# Reading a nanobody's interface with EthD

A lone histidine supplies the only aromatic ring in a patch of helix, strand and loop otherwise rich in small and aliphatic residues. The patch belongs to our target, the ethyl tert-butyl ether degradation protein EthD from Pseudomonadota, and our binder is a 122-residue nanobody. Every structure and outcome here is computed, and none is measured.

The target: MHCLTVLYPPPDDPARFKDYYVKIHVPLAKQLPGLGSCAYGFPAPLGPGDAPFCVFTALFDSAEAMGQALQSEIGAKVAADVPNYSPKGAQLMHYAVEG

The starting nanobody: QVQLQESGGGLVQAGGSLRLSCAVSGSSFVILQVDWYRQAPGKQRELVASLGFLGNTYYADSVKGRFTITRDNAKNTVYLQMNSLKPEDTAVYYCHAIVLLPDSDDLGSEYWGQGTQVTVSS

In silico complex, binder last:
Amino acid sequence: MHCLTVLYPPPDDPARFKDYYVKIHVPLAKQLPGLGSCAYGFPAPLGPGDAPFCVFTALFDSAEAMGQALQSEIGAKVAADVPNYSPKGAQLMHYAVEG
Amino acid sequence: QVQLQESGGGLVQAGGSLRLSCAVSGSSFVILQVDWYRQAPGKQRELVASLGFLGNTYYADSVKGRFTITRDNAKNTVYLQMNSLKPEDTAVYYCHAIVLLPDSDDLGSEYWGQGTQVTVSS
């Protein structure tokens, strides 16, 4: 099982980010081929230091399934949509699920 | 496989500008990250700028405000716009990419270009 994670930096307009992300972007992201479960949230820190503004996680059966999703037509549309709500971009990472 | 080709280097007077290009070619790939490194004679290679898949950027403190990394997805090309150049920016500049290949367990295959010389005269 393989996890794709996106961390978003604080936007200039948090209300605009949340409205667009929830109403427009997330429904598009849920169309990714091979996508298992996914979730997102708007973290608050539990101590000193900064938290990302938004975290998205998605599970795939394998690293190969995740790669195919990123290379798909929907994957390209998801990536191209990010500037519409996060002009600062986002950090993308992945890992094999352990434990 | 994937190949990276840098261009746009050359000789420029201090205060001038250059735009470096890194063209990425090959079959069936996604560029996860592109970096520009530089190496001056007798020094270690250092990271100058990075651009992530979803548009986040990094710049070394020595180049912030003077260099800008951008991407043209239609051409699979990443640019480094270098303004207000200083003699200290003289180096060989290398393009480095982390690329996703669909047929591999390794989602972070690394590729390097051969480098392009930038020389800034005073």

Numbering runs sequentially along each chain, without an antibody scheme. Mutations always belong to the binder, and each variant is built from and compared with the incumbent, the best design so far.

## CDR2 at the strands, CDR3 along the helix

Is p.Leu54Ile/p.Asn56Asp/p.Leu100Ile favourable or unfavourable for binding? Strongly unfavourable, by prediction. In the starting CDR2, Leu54 nestles among target Val6, Ala79, Ala90 and Leu92 and forms a backbone-to-backbone hydrogen bond with Ala90, which binder Asn56 also touches. In CDR3, Leu100 lies against target Gly67 and Leu70. The variant cannot be reliably placed on the target, so we can only suspect isoleucine's branching or the new charge.

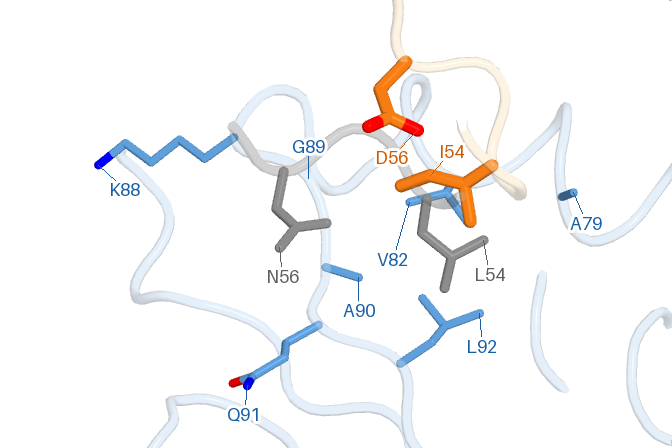
The p.Leu54Ile/p.Asn56Asp mutations, with old side chains gray, new ones orange and target residues, including Ala79, Ala90 and Leu92, blue. Throughout, dashed lines are the polar contacts of just the one model drawn; a bond that most other predictions lack is treated as absent in the text.

Would p.Asn56Glu/p.Leu100Arg/p.Pro102Ala bind less well than the incumbent? Yes, far less well in the model, which finds no dependable arrangement. Charges replace neutral side chains facing target Ala90 and Leu70, and CDR3 loses the proline resting on target Gln71. Those nonpolar surfaces may offer too little in return for stripping water from a charge.

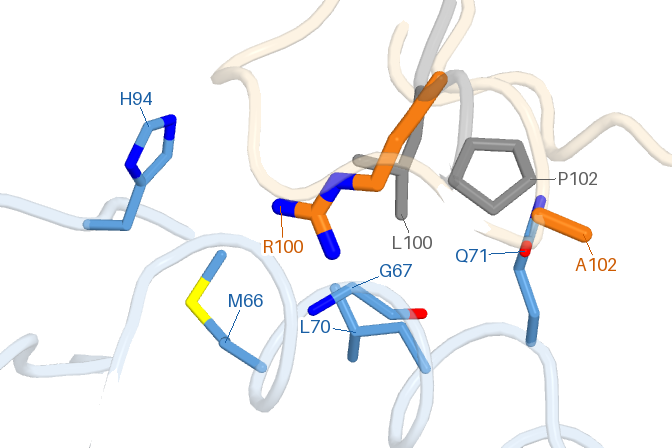
The p.Leu100Arg/p.Pro102Ala mutations, overlaid on the earlier pose near target Gly67, Leu70 and Gln71.

Does p.Ser28Tyr/p.Leu100Ser/p.Pro102Val raise binding? It doesn't; predicted binding drops steeply. Ser28 in CDR1 only grazes target Gln71, whereas binder Leu100 and Pro102 lean on the helix. Serine plausibly cannot cover target Leu70 as leucine does, though the variant's placement is too uncertain to check.

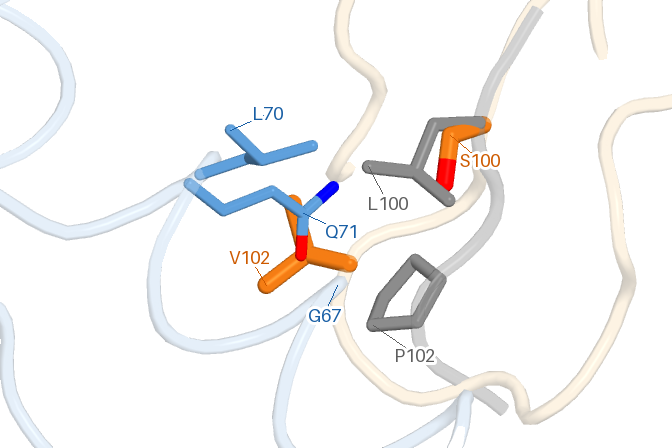
The p.Leu100Ser/p.Pro102Val mutations, superimposed on the earlier pose beside target Gly67, Leu70 and Gln71.

Would p.Phe53Arg make a stronger or a weaker candidate? Much weaker, the prediction suggests. Phe53 in CDR2 lays its ring against target Ala79 and Leu92, a natural hydrophobic match. With arginine, no convincing complex emerges, perhaps because the surrounding interface cannot offset the cost of partly burying its charge.

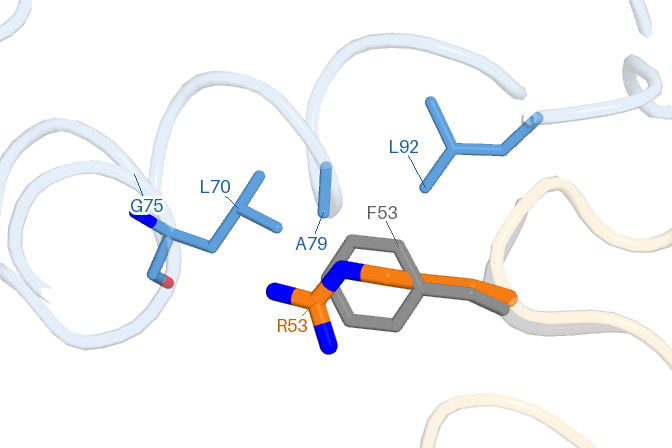
The p.Phe53Arg mutation, overlaid on the earlier pose among target Leu70, Gly75, Ala79 and Leu92.

How should we characterise p.Pro102Leu? As severely impairing predicted binding. Binder Pro102 touches target Gln71 and restricts the CDR3 backbone. Leucine offers more surface but less restraint, which this particular design may need; no trustworthy structure is available to tell us.

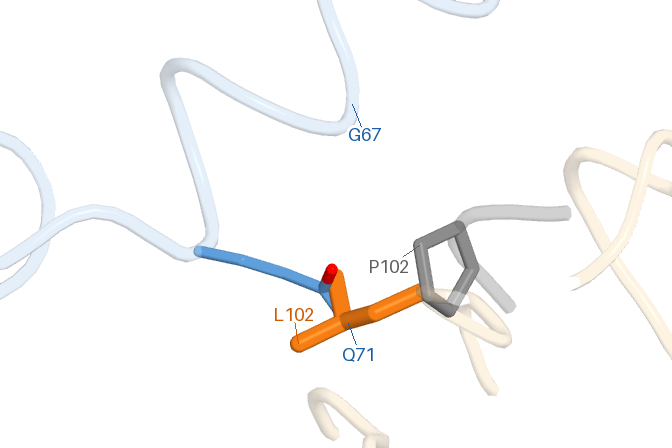
The p.Pro102Leu mutation, set on the earlier pose by target Gly67 and Gln71.

Does p.Phe53Tyr/p.Leu100Gly/p.Leu107Ile work for or against binding? Heavily against, as computed, leaving the docking unresolved. Leu107 in CDR3 ordinarily meets target Ala63, Met66 and His94. The variant reshapes that side chain, removes the one covering target Leu70 and adds a hydroxyl to the CDR2 ring. Any of these could contribute.

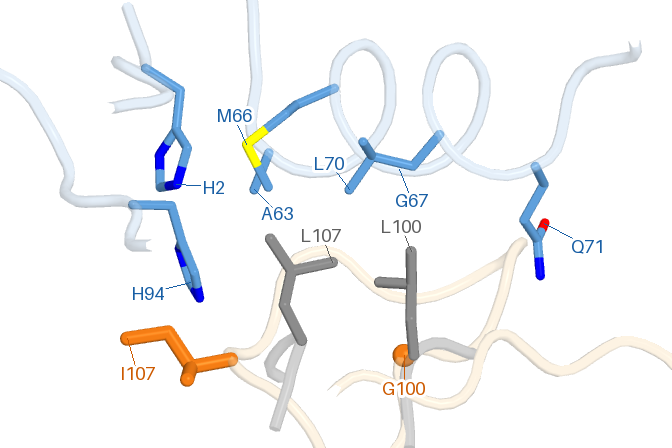
The p.Leu100Gly/p.Leu107Ile mutations, overlaid on the earlier pose near target Ala63, Met66, Leu70 and His94.

Would p.Val30Tyr/p.Phe53Thr/p.Asn56Met bind less well than the incumbent? Yes, it is expected to bind far less well. Val30 in CDR1 sits against target Gln71, where tyrosine might crowd, while threonine may fall short of target Ala79 and Leu92. Lacking a credible bound structure, we cannot separate these possibilities.

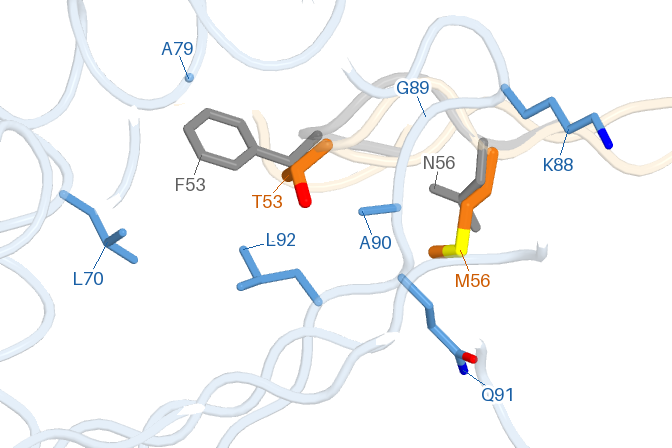
The p.Phe53Thr/p.Asn56Met mutations, superimposed on the earlier pose beside target Ala79, Ala90 and Leu92.

Does p.Ser28Asn/p.Phe29Pro/p.Leu54Phe increase binding? No, modelled binding falls sharply, and the nanobody has no clear seat. Both CDR1 positions merely brush target Gln71 beforehand, but binder Leu54 has close neighbours that a phenyl ring could crowd. Proline might also distort CDR1.

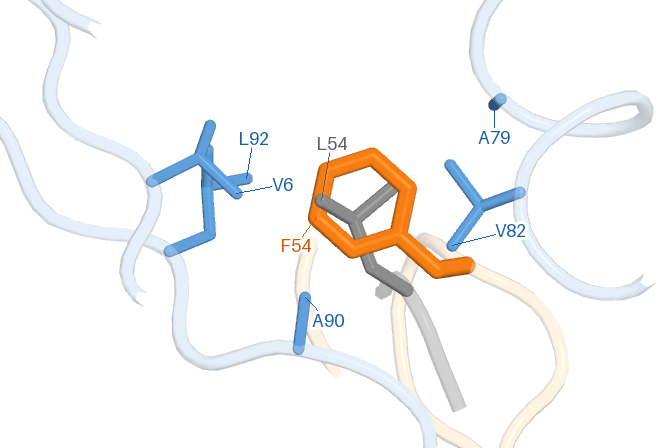
The p.Leu54Phe mutation among target Val6, Ala79, Val82, Ala90 and Leu92.

## Around target Leu70, Gln71 and His94

Is p.Ser28Asn/p.Phe53Arg/p.Gly108Asp a stronger or a weaker candidate? Much stronger, by prediction, and it becomes the incumbent. Binder Asn28 now hydrogen-bonds to target Gln71. Binder Arg53 keeps phenylalanine's packing against target Ala79 and Leu92 while donating hydrogen bonds to the backbone of Leu70 and Gly75. In CDR3, Asp108 hydrogen-bonds to target His94, where glycine makes no lasting contact. Meanwhile, binder Pro102 gains target Gly67, and binder Leu107 loses its packing against target Met66.

Recall that arginine alone fares badly. Its success therefore appears to depend on Asn28, Asp108 or both, which may hold the nanobody where arginine can reach those backbone carbonyls.

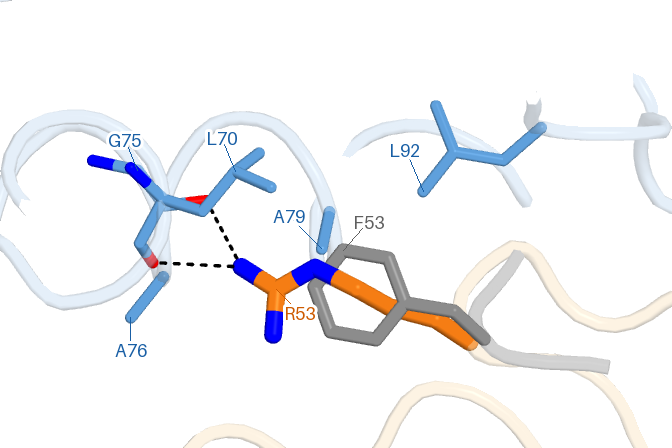
The p.Phe53Arg mutation with target Leu70, Gly75, Ala79 and Leu92.

What is the outcome of p.Arg53Phe/p.Leu54Val/p.Leu107Ala? Greatly impaired binding in the model, with no settled orientation. Phenylalanine cannot supply arginine's side-chain hydrogen bonds, valine has less reach toward target Val6, and alanine offers little to target Ala63 and His94. These losses may compound.

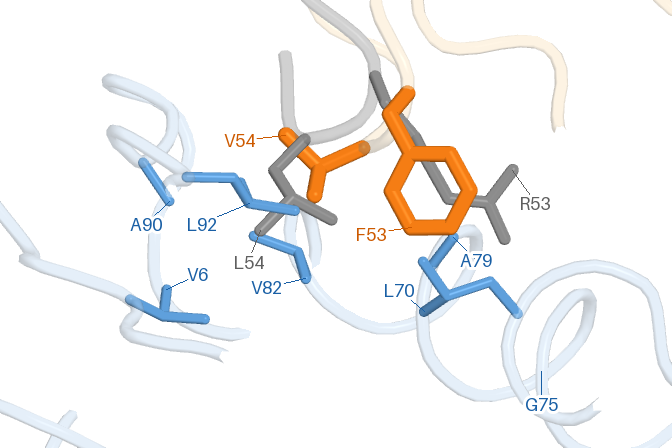
The p.Arg53Phe/p.Leu54Val mutations near target Val6, Leu70, Ala79 and Leu92.

Is p.Val30Leu/p.Arg53Ile/p.Pro102His favourable or unfavourable? Very unfavourable for predicted binding. The incumbent's Val30 touches target Leu70 and Gln71, and its Pro102 touches Gly67 and Gln71 on the same helix. Larger replacements might fit awkwardly, and isoleucine lacks arginine's hydrogen-bonding tip, but the new geometry is too doubtful to assign blame.

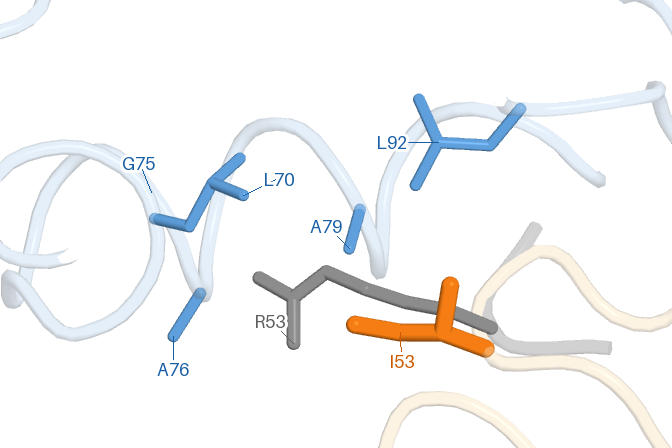
The p.Arg53Ile mutation beside target Leu70, Gly75, Ala79 and Leu92.

Would p.Phe29Leu/p.Asn56Gly/p.Asp103Ile bind less well than the incumbent? Yes, far less well, as computed. Binder position 29 skims target Gln71 either way. Glycine gives up asparagine's packing against target Ala90 and only brushes the Lys88 to Ala90 loop. Isoleucine removes a CDR3 negative charge near target Glu64, which should relieve repulsion, yet scarcely contacts it. Lost packing or a looser CDR2 may outweigh that relief.

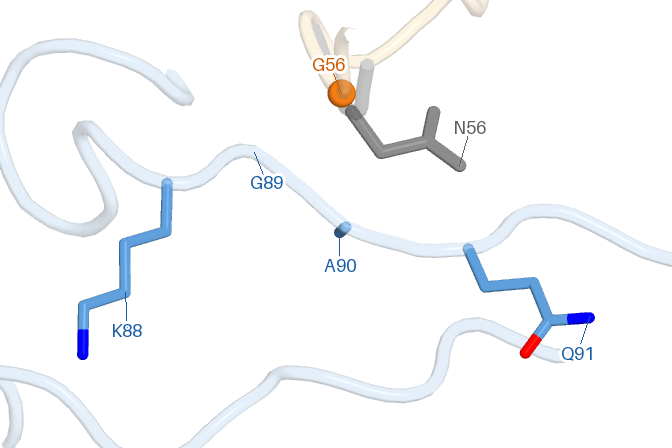
The p.Asn56Gly mutation facing target Lys88, Gly89, Ala90 and Gln91.

Does p.Val30Asn/p.Arg53Lys/p.Asp103Glu raise binding? It doesn't; it greatly lowers predicted binding and leaves the complex ill-defined. The charges are conserved, but lysine lacks arginine's broad, flat array of donors, and asparagine brings a polar group toward target Leu70. Either difference could matter.

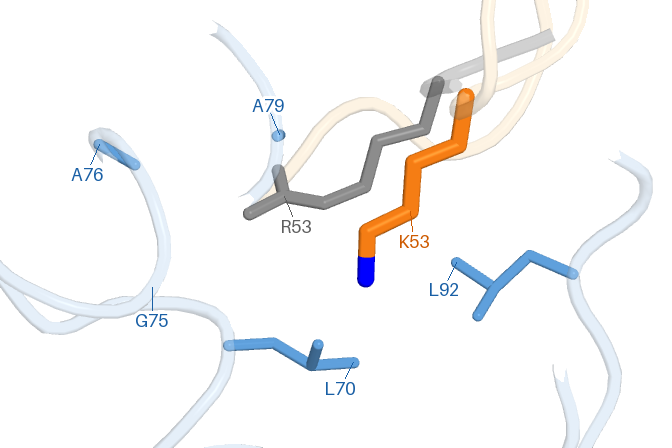
The p.Arg53Lys mutation, overlaid on the earlier pose near target Leu70, Gly75 and Ala79.

Would p.Asn28Asp/p.Gly55Thr/p.Asn56Asp be a stronger or a weaker candidate? Far weaker, it seems from the model, which cannot position it securely. Binder Gly55 lightly touches target Lys88 and Gly89, and may permit a CDR2 turn that threonine resists. The aspartates also replace neutral amides meeting target Gln71 and Ala90; the nearby lysine apparently does not rescue the combination.

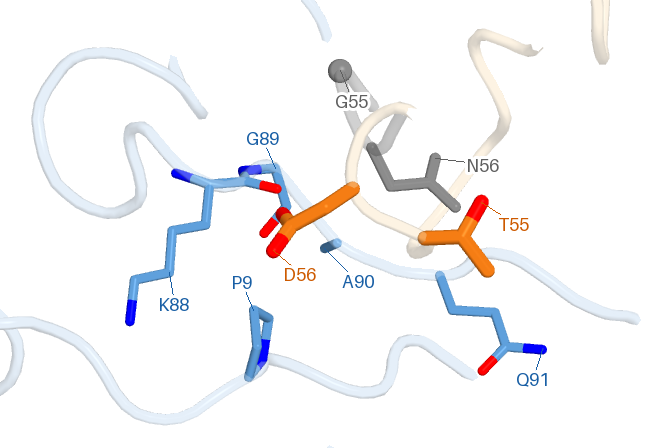
The p.Gly55Thr/p.Asn56Asp mutations, set on the earlier pose beside target Lys88, Gly89 and Ala90.

## The helix face and target Leu92

What does p.Pro102Leu do in this incumbent? It improves predicted binding and is carried forward. Like the proline, leucine rests on target Gly67 and Gln71, while binder Asn28 loses its hydrogen bond to that glutamine, so the contacts alone don't explain the gain. Leucine may better fill the space over the glycine. Since the same mutation badly hurts the starting design, perhaps CDR3 can spare proline's rigidity only once anchored elsewhere.

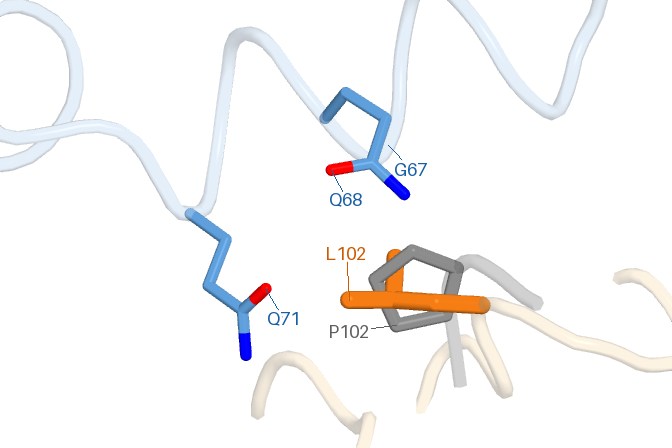
The p.Pro102Leu mutation against target Gly67, Gln68 and Gln71.

Is p.Arg53Leu favourable or unfavourable for binding? Deeply unfavourable in the prediction, which yields no reliable complex. The incumbent's Arg53 lies against target Leu70, Ala79 and Leu92 and hydrogen-bonds to the Leu70 backbone. Leucine offers only hydrophobic surface, so this single change suggests that arginine's reach and polar tip matter in this setting.

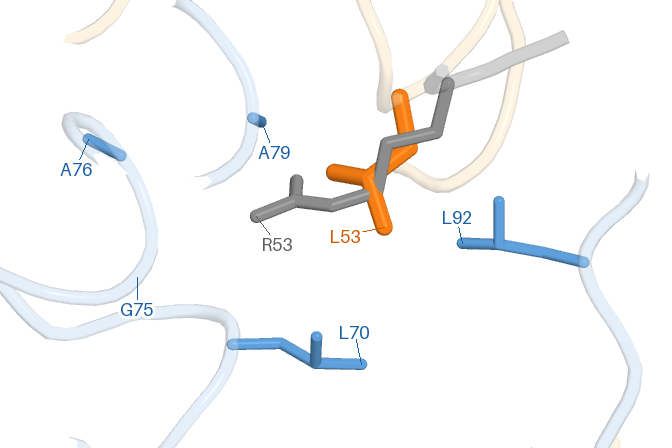
The p.Arg53Leu mutation among target Leu70, Gly75, Ala79 and Leu92.

Would p.Ile31Pro/p.Leu32Ile/p.Ile98Ser bind less well than the incumbent? No, it is predicted to bind better, and all three mutations stay. None of the original residues, in CDR1 or CDR3, touches the target consistently. Afterwards, binder Ile32 just grazes target Leu92, and binder Leu107 loses its packing against target His94. Contacts do not account for the improvement; an effect on loop shape is possible.

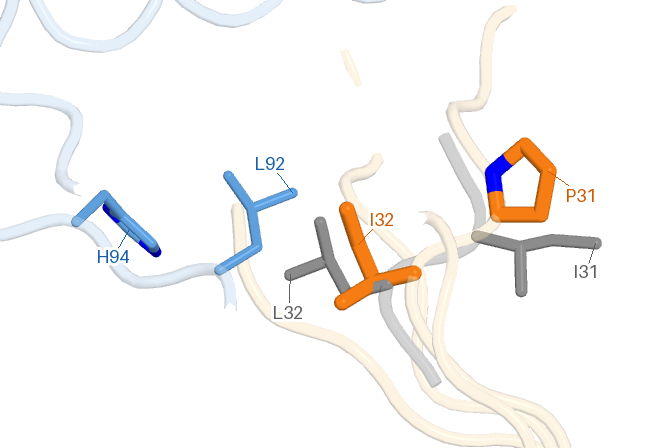
The p.Ile31Pro/p.Leu32Ile mutations with target Leu92 and His94.

Does p.Pro31Ile/p.Ile32Met/p.Asp108Thr raise binding? No, computed binding falls a long way. Binder position 31 stays off the interface, and Met32 actually gains packing against target Leu70 and Leu92. But threonine loses aspartate's hydrogen bond to target His94, and binder Arg53 no longer rests on target Ala79. The added hydrophobic contact seems unable to repay these losses, or perhaps the loss of proline's stiffness.

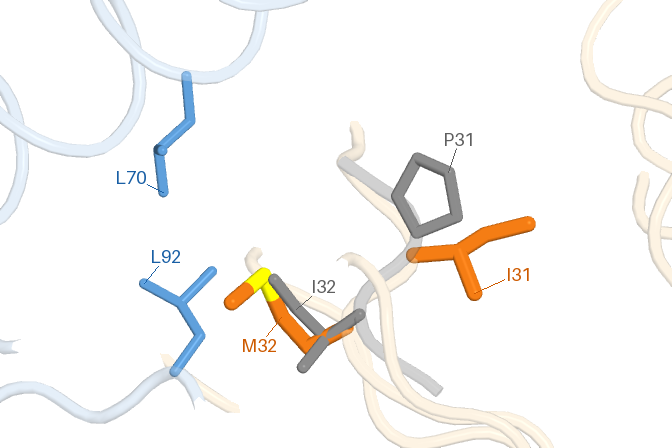
The p.Pro31Ile/p.Ile32Met mutations near target Leu70 and Leu92.

Is p.Asn28Arg/p.Arg53Ile/p.Leu107Phe a stronger or a weaker candidate? Much weaker, by prediction, with no clear binding mode. The incumbent's Asn28 and Leu107 make only glancing contacts, so suspicion falls on losing its Arg53 and the bond to the target's Leu70 backbone. The two bulkier replacements could also interfere.

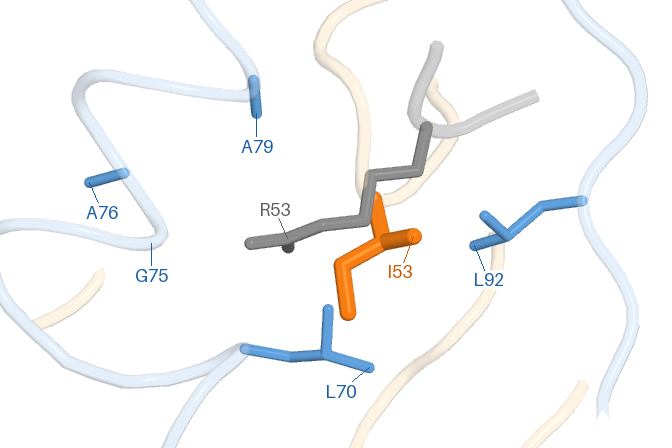
The p.Arg53Ile mutation facing target Leu70, Gly75, Ala79 and Leu92.

## The whole interface

The best design overall carries p.Ser28Asn/p.Ile31Pro/p.Leu32Ile/p.Phe53Arg/p.Ile98Ser/p.Pro102Leu/p.Gly108Asp. It is predicted to bind far better than the start, and its interface is modelled with confidence.

Its sequence: QVQLQESGGGLVQAGGSLRLSCAVSGSNFVPIQVDWYRQAPGKQRELVASLGRLGNTYYADSVKGRFTITRDNAKNTVYLQMNSLKPEDTAVYYCHASVLLLDSDDLDSEYWGQGTQVTVSS

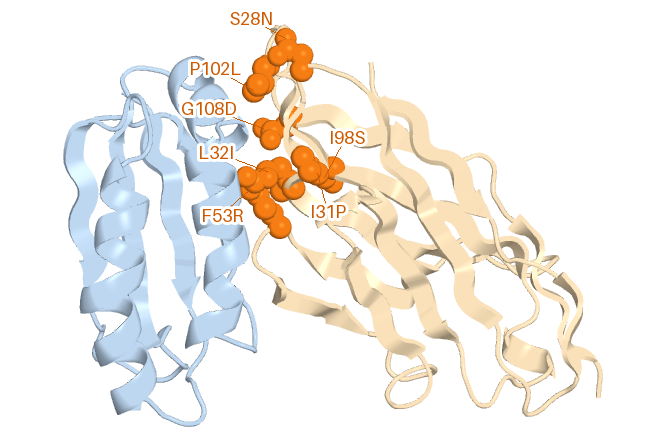
The final complex, with the target pale blue, the binder pale orange and side chains that differ from the start as orange spheres.

So what does EthD want from a binder? In CDR2, the predictions favour Leu54 among target Val6, Ala79, Ala90 and Leu92, with its backbone bonded to Ala90, followed by a small Gly55 and a neutral Asn56. Along the helix, they favour aliphatic side chains: binder Val30 against target Leu70 and Gln71, and binder Leu102 over target Gly67 and Gln71.

They also favour well-placed hydrogen bonds, from binder Arg53 to the target's Leu70 backbone and between binder Asp108 and target His94. Context matters, because Arg53 and Leu102 each fare badly when introduced alone into the starting nanobody. Its Pro31, Ile32 and Ser98 are favoured as a group, despite little direct contact.

The predictions discourage replacing binder Arg53 once it is supported. They also discourage reshaping binder Leu54, charging or removing the side chain at position 56, and replacing Leu100 or Asp108, although those warnings come from combined mutations and are less certain for any one position.